Designing an antibody Fv against Bacillus subtilis YhjP

The target was the HTH marR-type domain of YhjP, an uncharacterized Bacillus subtilis protein: MKLIEHYVALVKTGCAEYGQMNEMTLTEIADCLFCTERNAKLILHKLENSNWIIRESGAGRGRKSKIAFLRRPEELLLQTAKEYTMSGKLKKAKELLQQYQSAFPGLQNEYNMWLSEVFG

The starting Fv, numbered sequentially along each chain, was: VH: EVQLVQSGAEVKKPGESLKISCKGSGYTFTNSFIAWVRQMPGKGLEWMGMIFPVISFIRYSPSFQGQVTISADKSITTAYLQWSSLKASDTAMYYCARIDVDGSGGFDYWGQGTLVTVSS VL: DIVMTQTPLSSPVTLGQPASISCRSSQSLLASDGYNRLSWLQQRPGQPPRLLIYKASNRFSGVPDRFSGSGAGTDFTLKISRVEAEDVGVYYCMQDIGGLATFGGGTKVEIK

Predicted starting complex, target first:
């Protein structure tokens, strides 16, 4: 949940656009996430480690990195809700879908369709 | 019906240039990489690098950096692998494979292979 | 560079009996999203590779349920519960953590 919230925050704000190469400094990322530059660096490493982003880091402070956001946020959210459900964490799945219902209105319907296909 | 169709077998002499192709169909490029993989005669698989065609993002294996050029024509979903000066040691089967970053994340569909023979 | 080590190099098996293939990585393949970024590929004689298992334990579409993957971190196993003649070939593990890929050396499965 924590990693996906950071990802969605980056993609849903004015900081970054899904499906294109974004040029951002570490400071801009930290400001977007409302965190320290050290925490932003750790978050970017986790996103890259999970193949949710690709990047070419800029050298030194203040230099822009080229970052592509590889996952559609609605598909990643749906995948996370499915994983919670299959591991028996139904409360977490419900909370996640409710949290993002207004940003992604079709998400609940996609989840319900999937439930019907699996548990029918 | 995802398909990757590669260009035909090549017989070349050392020092000649070569460009081979991999055309994808039955899917969109928006979240897919095309990887190139070498298999020398009687040997295993070697990852050469990959391209994200929509933004022309390229990453090479360290072993192949500077040895080949990976490119794509994003308008026709075609990736290319290219040598400026072939060596006899380039004799191998070359595969392309798709990486679907929203799905499996593995090399889920493979081309039929292009046999390159370089002999003096 | 993450090194992938497969054992055995060759696995002769009687038809209908199980086969087990091990893959060990030099570093953990557990990504921050909670998935182990380990895949299993099959290459039948004269054919391109095909995906069998992704994210350590998920069967790819169209793969028979006699194939299963298990393991986490640095140690992974591919099992074939009952080997059939069509299962002859070379099996590769592959990792792709952090957008860089490496393959294991391969394990040949053959009928004895």
């Amino acid at each position: 949940m924590k990693l996906i919230e950071h990802y969605v925050a980056l993609v849903k704000t004015g900081c970054a656009e899904y499906g294109q190469m974004n040029e951002m400094t570490l400071t801009e990322i930290a400001d977007c996430l409302f965190c320290t530059e050290r925490n932003a660096k750790l978050i970017l490493h986790k996103l890259e480690n999970s193949n949710w982003i690709i990047r070419e880091s800029g050298a030194g402070r203040g230099r822009k990195s080229k970052i592509a956001f590889l996952r559609r946020p609605e598909e990643l959210l749906l995948q996370t809700a499915k994983e919670y459900t299959m591991s028996g964490k139904l409360k977490k799945a419900k909370e996640l879908l409710q949290q993002y219902q207004s940003a992604f209105p079709g998400l609940q319907n996609e989840y319900n369709m999937w439930l019907s296909e699996v548990f029918g | 019906e995802v398909q990757l169709v590669q260009s035909g077998a090549e017989v070349k002499k050392p020092g000649e240039s070569l460009k081979i192709s991999c055309k994808g169909s039955g899917y969109t490029f928006t979240n897919s990489f095309i990887a190139w993989v070498r298999q020398m005669p009687g040997k295993g698989l070697e990852w050469m690098g990959m391209i994200f065609p929509v933004i022309s993002f390229i990453r090479y294996s360290p072993s192949f950096q500077g040895q080949v050029t990976i490119s794509a024509d994003k308008s026709i979903t075609t990736a290319y692998l290219q040598w400026s000066s072939l060596k006899a040691s380039d004799t191998a089967m070359y595969y392309c494979a798709r990486i679907d970053v929203d799905g499996s994340g593995g090399f889920d569909y493979w081309g039929q292979g292009t046999l390159v023979t370089v002999s003096s | 560079d993450i090194v992938m080590t497969q054992t055995p190099l060759s696995s002769p098996v009687t038809l209908g009996q199980p086969a087990s293939i091990s893959c060990r990585s030099s570093q953990s393949l557990l990504a921050s999203d909670g998935y182990n970024r380990l895949s299993w590929l099959q290459q039948r004689p004269g054919q391109p590779p095909r995906l069998l298992i992704y994210k350590a334990s998920n069967r790819f579409s169209g793969v028979p349920d006699r194939f299963s993957g298990s393991g986490a971190g640095t140690d992974f196993t591919l099992k074939i519960s009952r080997v059939e003649a069509e299962d002859v070939g070379v099996y590769y593990c592959m990792q792709d953590i952090g957008g860089l890929a490496t393959f294991g050396g391969g394990t040949k499965v053959e009928i004895k």

All structures and binding outcomes here were predicted by a computer model, not measured.

The first candidate changed heavy Phe33 to Pro, heavy Val101 to Phe and light Gly98 to Asp. Per the model, binding fell below that of the parent, the best design so far. In CDR-H1, Phe33 had rested against target Ile54 and Leu70, whereas proline made no lasting contact. Heavy Phe101 added packing on target Asn51, and light Asp98 traded a backbone hydrogen bond to that residue for a bond to target Asn49. Uncovering the hydrophobic patch may have been the cost, though no substitution was tested alone.

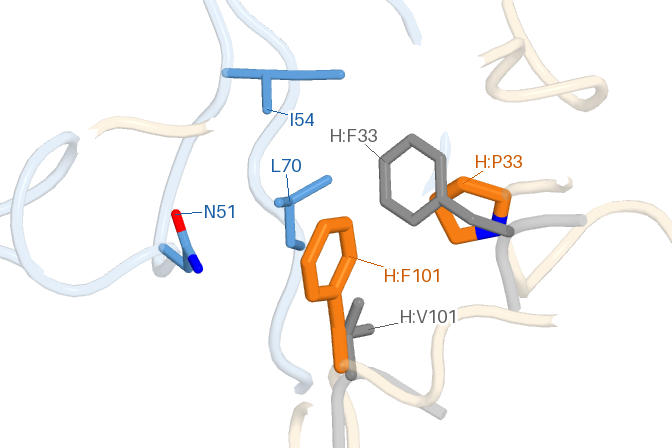
Heavy Val101 to Phe and Phe33 to Pro, with old side chains in gray, new ones in orange, and target Asn51, Ile54 and Leu70 in blue. The close-ups each come from a single predicted structure, whose polar contacts are dashed; a bond that most other predictions lack is treated as absent in the text.

After heavy Phe33 to Tyr, heavy Asp102 to Arg and light Gly98 to Asn, the binder showed a large loss in predicted affinity. The model could not place it reliably, leaving no new contacts to read. Asp102, in CDR-H3, had formed a salt bridge with target Arg71, so an arginine there plausibly brought repulsion. The starting design remained the parent.

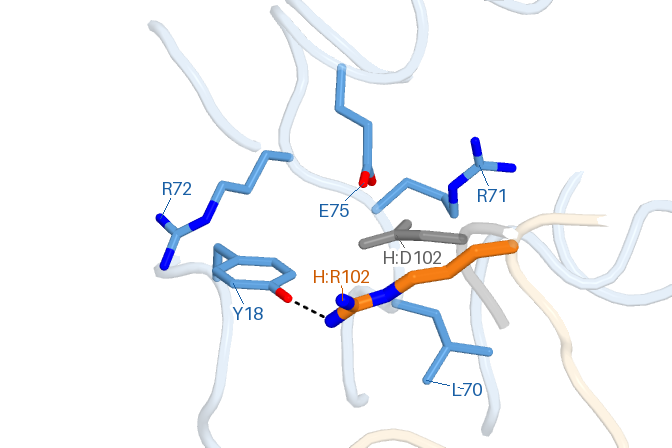
Heavy Asp102 to Arg, with target Arg71, Arg72 and Glu75.

Modelling heavy Phe52 to Met suggested better binding, and this candidate became the parent. Both side chains packed against target Leu70 from CDR-H2. Flexible methionine may have fitted more comfortably, but the contacts did not explain the gain.

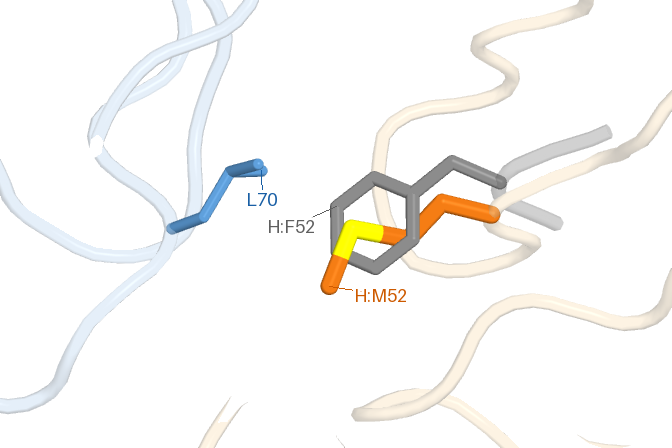
Heavy Phe52 to Met, with target Leu70.

Once heavy Met52 went to Tyr, light Ile97 to Met and light Gly99 to Asn, the predicted interaction strengthened. Heavy Tyr52 stayed on target Leu70, and light Met97 settled against target Asn49, which isoleucine had only grazed. Light Asn99, in CDR-L3, kept glycine's backbone hydrogen bond to target Asn51 while adding packing on target Asn51 and Ile54 and a hydrogen bond to the backbone of target Ile53. An amide suits the exposed backbone of a strand, making this an attractive but unproven explanation. All three substitutions were carried forward.

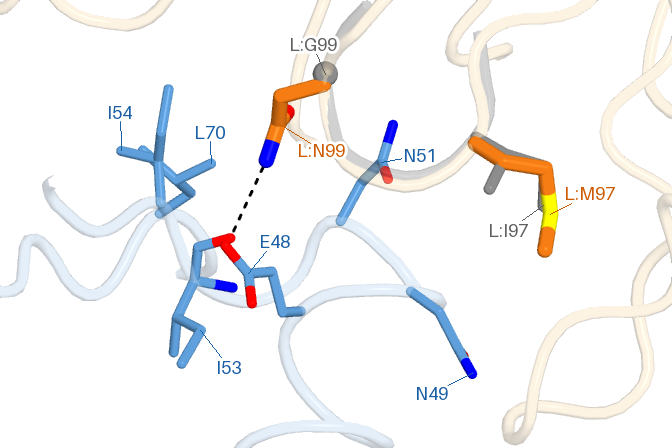
Light Gly99 to Asn and Ile97 to Met, with target Asn49, Asn51, Ile53 and Ile54.

With light Gly98 to Asn alone, modelled binding moved neither up nor down. Asparagine retained the backbone bond to target Asn51 and added a hydrogen bond to the backbone of target Asn49. That bond may only have repaid the cost of displacing water, and the parent was kept.

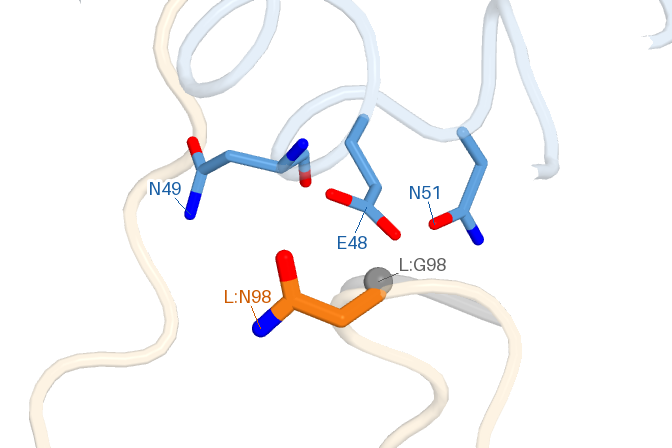
Light Gly98 to Asn, with target Glu48, Asn49 and Asn51.

After heavy Asn31 to Glu, heavy Ile55 to Val and light Gly98 to Asn, predicted affinity was about level with the parent's. Heavy Asn31 had only brushed target Tyr18, while glutamate formed a salt bridge with target Arg72. However, heavy Asp102 lost its own bridge to that arginine, so one acid may simply have replaced another. Heavy Val55 covered target Gln20 and Met21 as isoleucine had, and light Asn98 repeated its extra bond. None was retained.

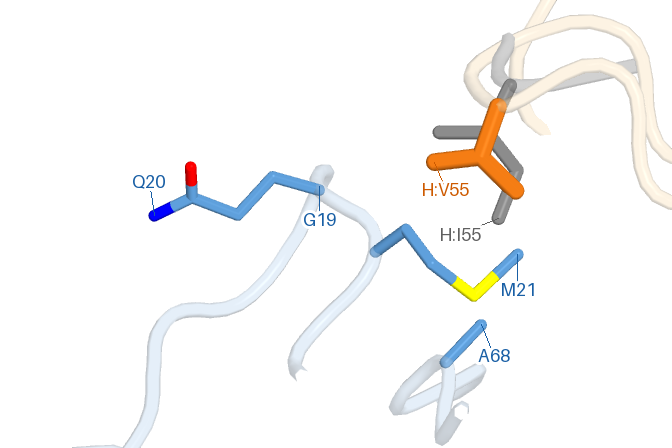
Heavy Ile55 to Val, with target Gln20 and Met21.

The prediction for heavy Val101 to Pro, heavy Asp102 to Glu and light Met97 back to Ile pointed to better binding. Heavy Pro101 preserved the backbone hydrogen bond to target Arg71 and added packing on target Leu70, perhaps also stiffening CDR-H3. Heavy Asp102 had bridged target Arg71 and Arg72. The longer glutamate bridged only Arg72, but also bonded to its backbone and lay against both arginines and target Glu75, despite that residue's like charge. Light Ile97 largely let go of target Asn49. The contacts suggested that the gain came from CDR-H3, without separating its two substitutions. This candidate became the parent.

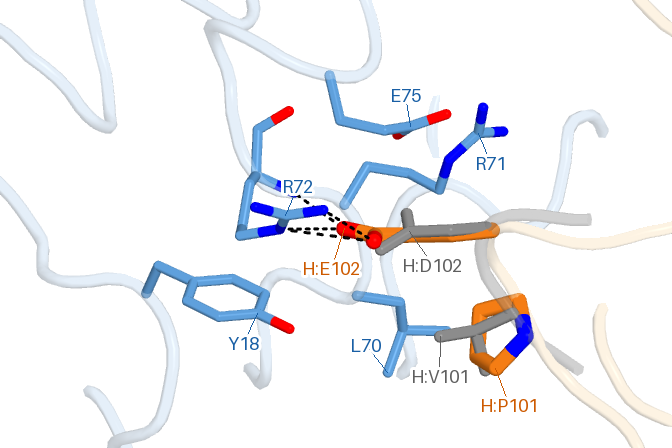
Heavy Asp102 to Glu and Val101 to Pro, with target Leu70, Arg71, Arg72 and Glu75.

Once heavy Glu102 was returned to Asp, the computed interaction was essentially preserved. Aspartate gave up packing on target Arg72 but formed salt bridges with both arginines and a backbone hydrogen bond to target Gln79. Either acid apparently served, hinting that the preceding gain owed more to heavy Pro101 or light Ile97. The parent kept Glu102.

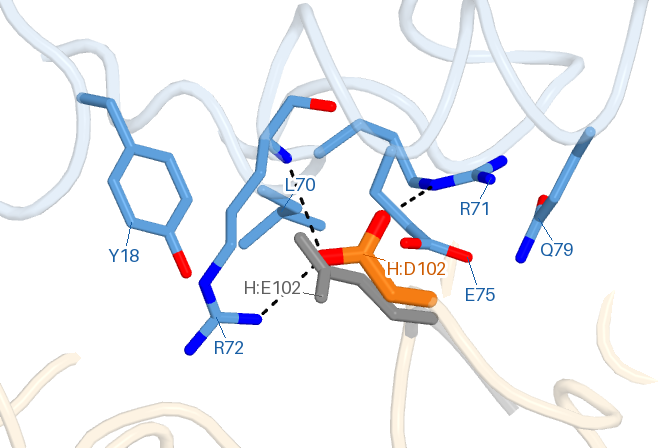
Heavy Glu102 to Asp, with target Arg71, Arg72, Glu75 and Gln79.

Following heavy Val54 to Leu, heavy Glu102 to Gln and light Gly98 to Asn, modelled binding moved downward. Heavy Leu54 packed against target Gly19 and Gln20, where valine had hardly reached, and light Asn98 engaged target Asn49. Heavy Gln102 hydrogen-bonded to target Tyr18 and the backbones of target Leu70 and Arg72, but could not form a salt bridge. Since Asn98 had made little difference earlier, the lost charge was a likely cause, although Leu54 could have contributed: nearby heavy Ile55 and Arg59 both lost contacts. The candidate was dropped.

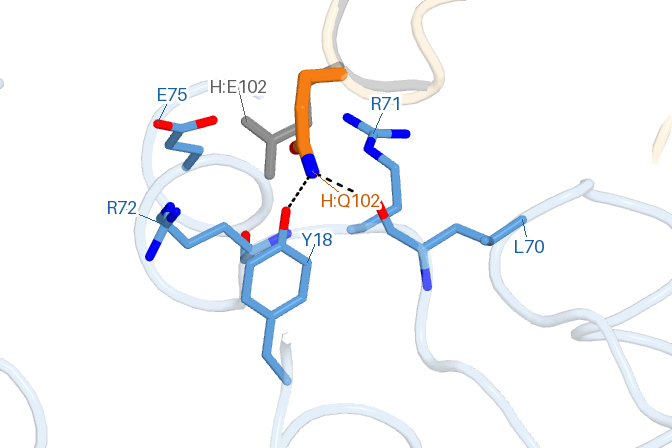
Heavy Glu102 to Gln, with target Tyr18, Leu70, Arg71 and Arg72.

After heavy Ile55 to Thr, heavy Glu102 to Asp and light Arg37 to Thr, expected affinity roughly matched the parent's. Heavy Thr55 held target Gln20 and Met21 but lost target Ala68, and heavy Asp102 bridged target Arg71 instead of Arg72. Light Thr37 scarcely reached target Asn51, where arginine had packed, suggesting that this contact was dispensable or compensated. The parent stood.

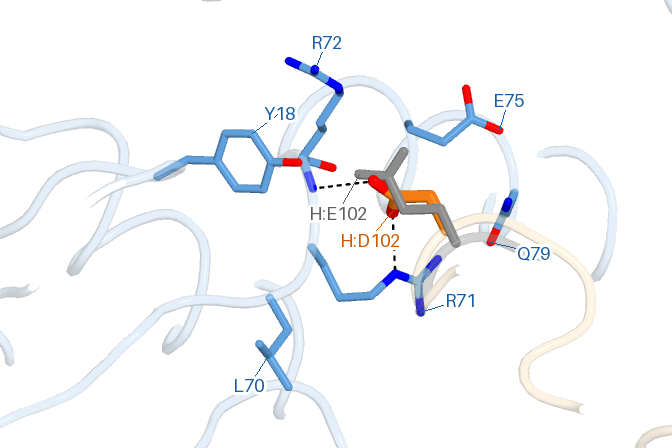
Heavy Glu102 to Asp, with target Arg71, Arg72, Glu75 and Gln79.

Modelling heavy Ile55 to Thr by itself suggested little change in binding. Threonine again kept target Gln20 and Met21 while releasing target Ala68, so a smaller branched side chain seemed sufficient. Isoleucine stayed in the parent.

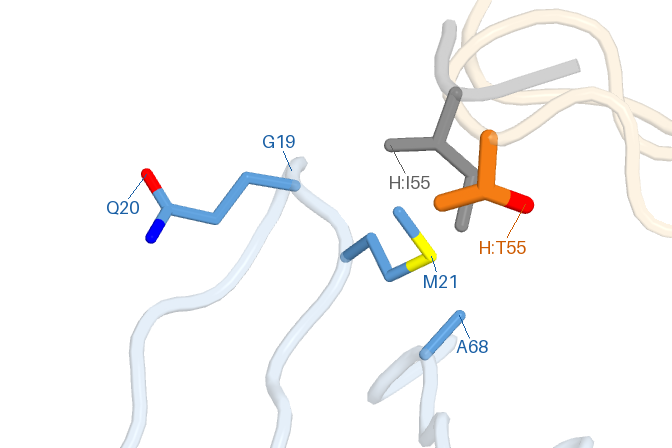
Heavy Ile55 to Thr, with target Gln20, Met21 and Ala68.

Once light Asp33 was changed to Asn, the predicted interaction held about steady. This CDR-L1 residue lost its hydrogen bond to target Trp52 but kept its backbone bond to target Ser50 and its packing on both. Shape seemed to matter more than charge here, and the substitution was not adopted.

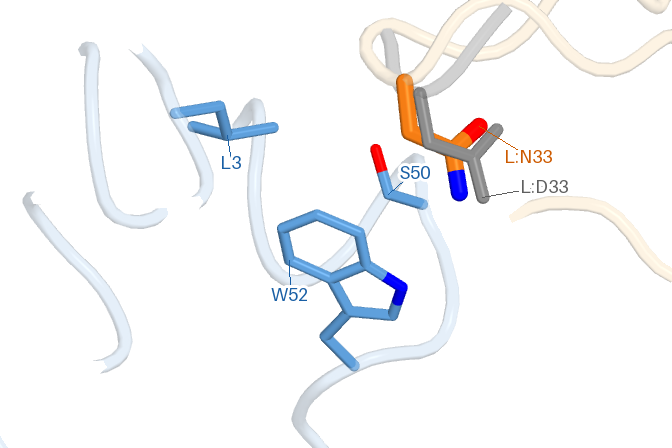
Light Asp33 to Asn, with target Ser50 and Trp52.

With heavy Tyr52 to Met, heavy Glu102 to Gly and light Asn99 to Gly, binding declined in the model. Heavy Met52 kept target Leu70 but lost target Ala68. Heavy Gly102 surrendered the salt bridge and packing at the target's arginines, and light Gly99 retained only its backbone bond to target Asn51. Removing those two side chains probably hurt, though their shares could not be separated. The parent was unchanged.

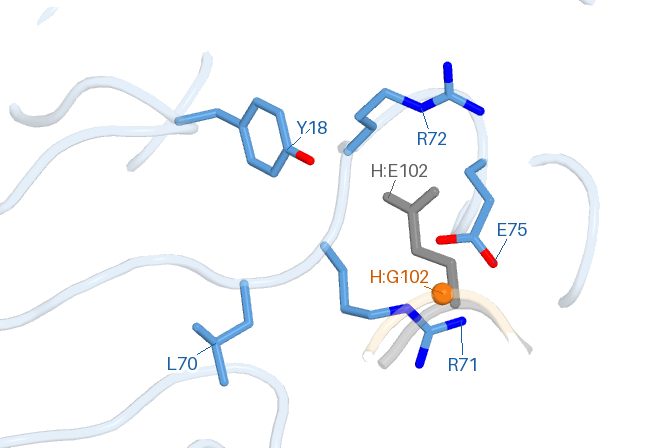
Heavy Glu102 to Gly, with target Arg71, Arg72 and Glu75.

After heavy Asn31 to Leu, heavy Phe57 to Trp and light Ser32 to Tyr, computed affinity was on a par with the parent's. Heavy Leu31 found target Gly19. Heavy Trp57 kept target Ile54 and bonded to the backbone of target Arg55, but lost phenylalanine's packing on target Met21, Arg55 and Glu56. Light Tyr32 kept serine's backbone bonds, exchanging a side-chain bond to target Asn49 for packing on it and target His45. Gains and losses may have cancelled, and nothing was carried forward.

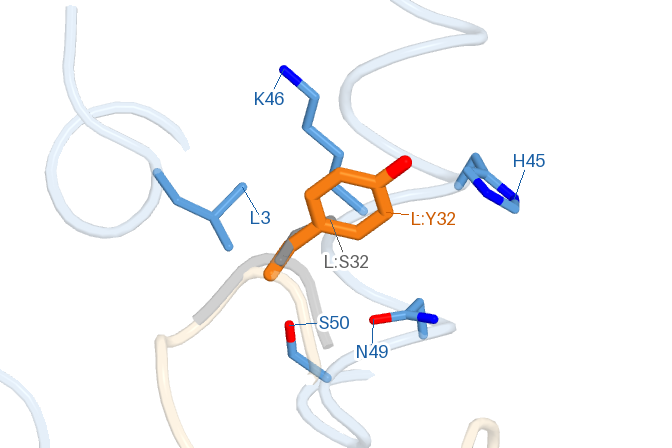
Light Ser32 to Tyr, with target His45, Lys46, Asn49 and Ser50.

The best design differed from the start by heavy Tyr52, Pro101 and Glu102 and light Asn99. It had a confidently modelled interface and was predicted to bind far better than the starting Fv.

Its sequence was: VH: EVQLVQSGAEVKKPGESLKISCKGSGYTFTNSFIAWVRQMPGKGLEWMGMIYPVISFIRYSPSFQGQVTISADKSITTAYLQWSSLKASDTAMYYCARIDPEGSGGFDYWGQGTLVTVSS VL: DIVMTQTPLSSPVTLGQPASISCRSSQSLLASDGYNRLSWLQQRPGQPPRLLIYKASNRFSGVPDRFSGSGAGTDFTLKISRVEAEDVGVYYCMQDIGNLATFGGGTKVEIK

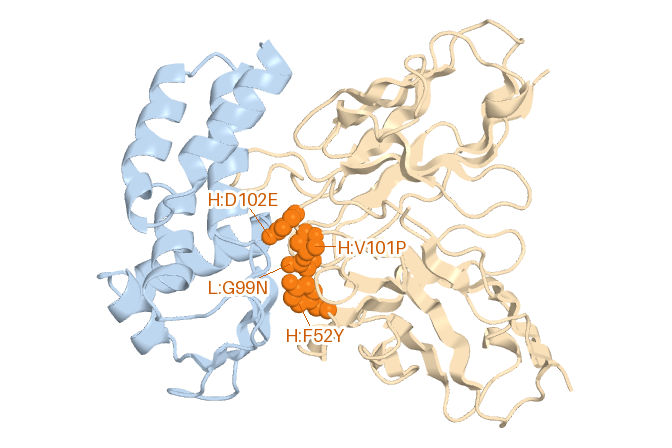
The final complex, with the target in pale blue, the binder in pale orange and side chains that differ from the start as orange spheres.

Overall, the predictions favored hydrophobic cover over target Met21, Ile54 and Leu70, supplied by heavy Phe33, Tyr52, Phe57 and Pro101. They favored an acid, Asp or Glu, at heavy position 102 facing target Arg71 and Arg72, while heavy Arg59 paired with target Glu48. On the light chain, the preferred design held the target's Asn49 to Ile53 stretch through hydrogen bonds, largely from the backbone at positions 32, 33, 96, 98 and 99, with an amide side chain at 99.

Heavy position 55 tolerated smaller branched residues and light position 33 a neutral amide, while an extra hydrogen bond at light position 98 brought no predicted benefit. The changes to avoid, each seen only alongside other substitutions, were replacing heavy Phe33 with Pro or Tyr and removing or reversing the negative charge at heavy position 102.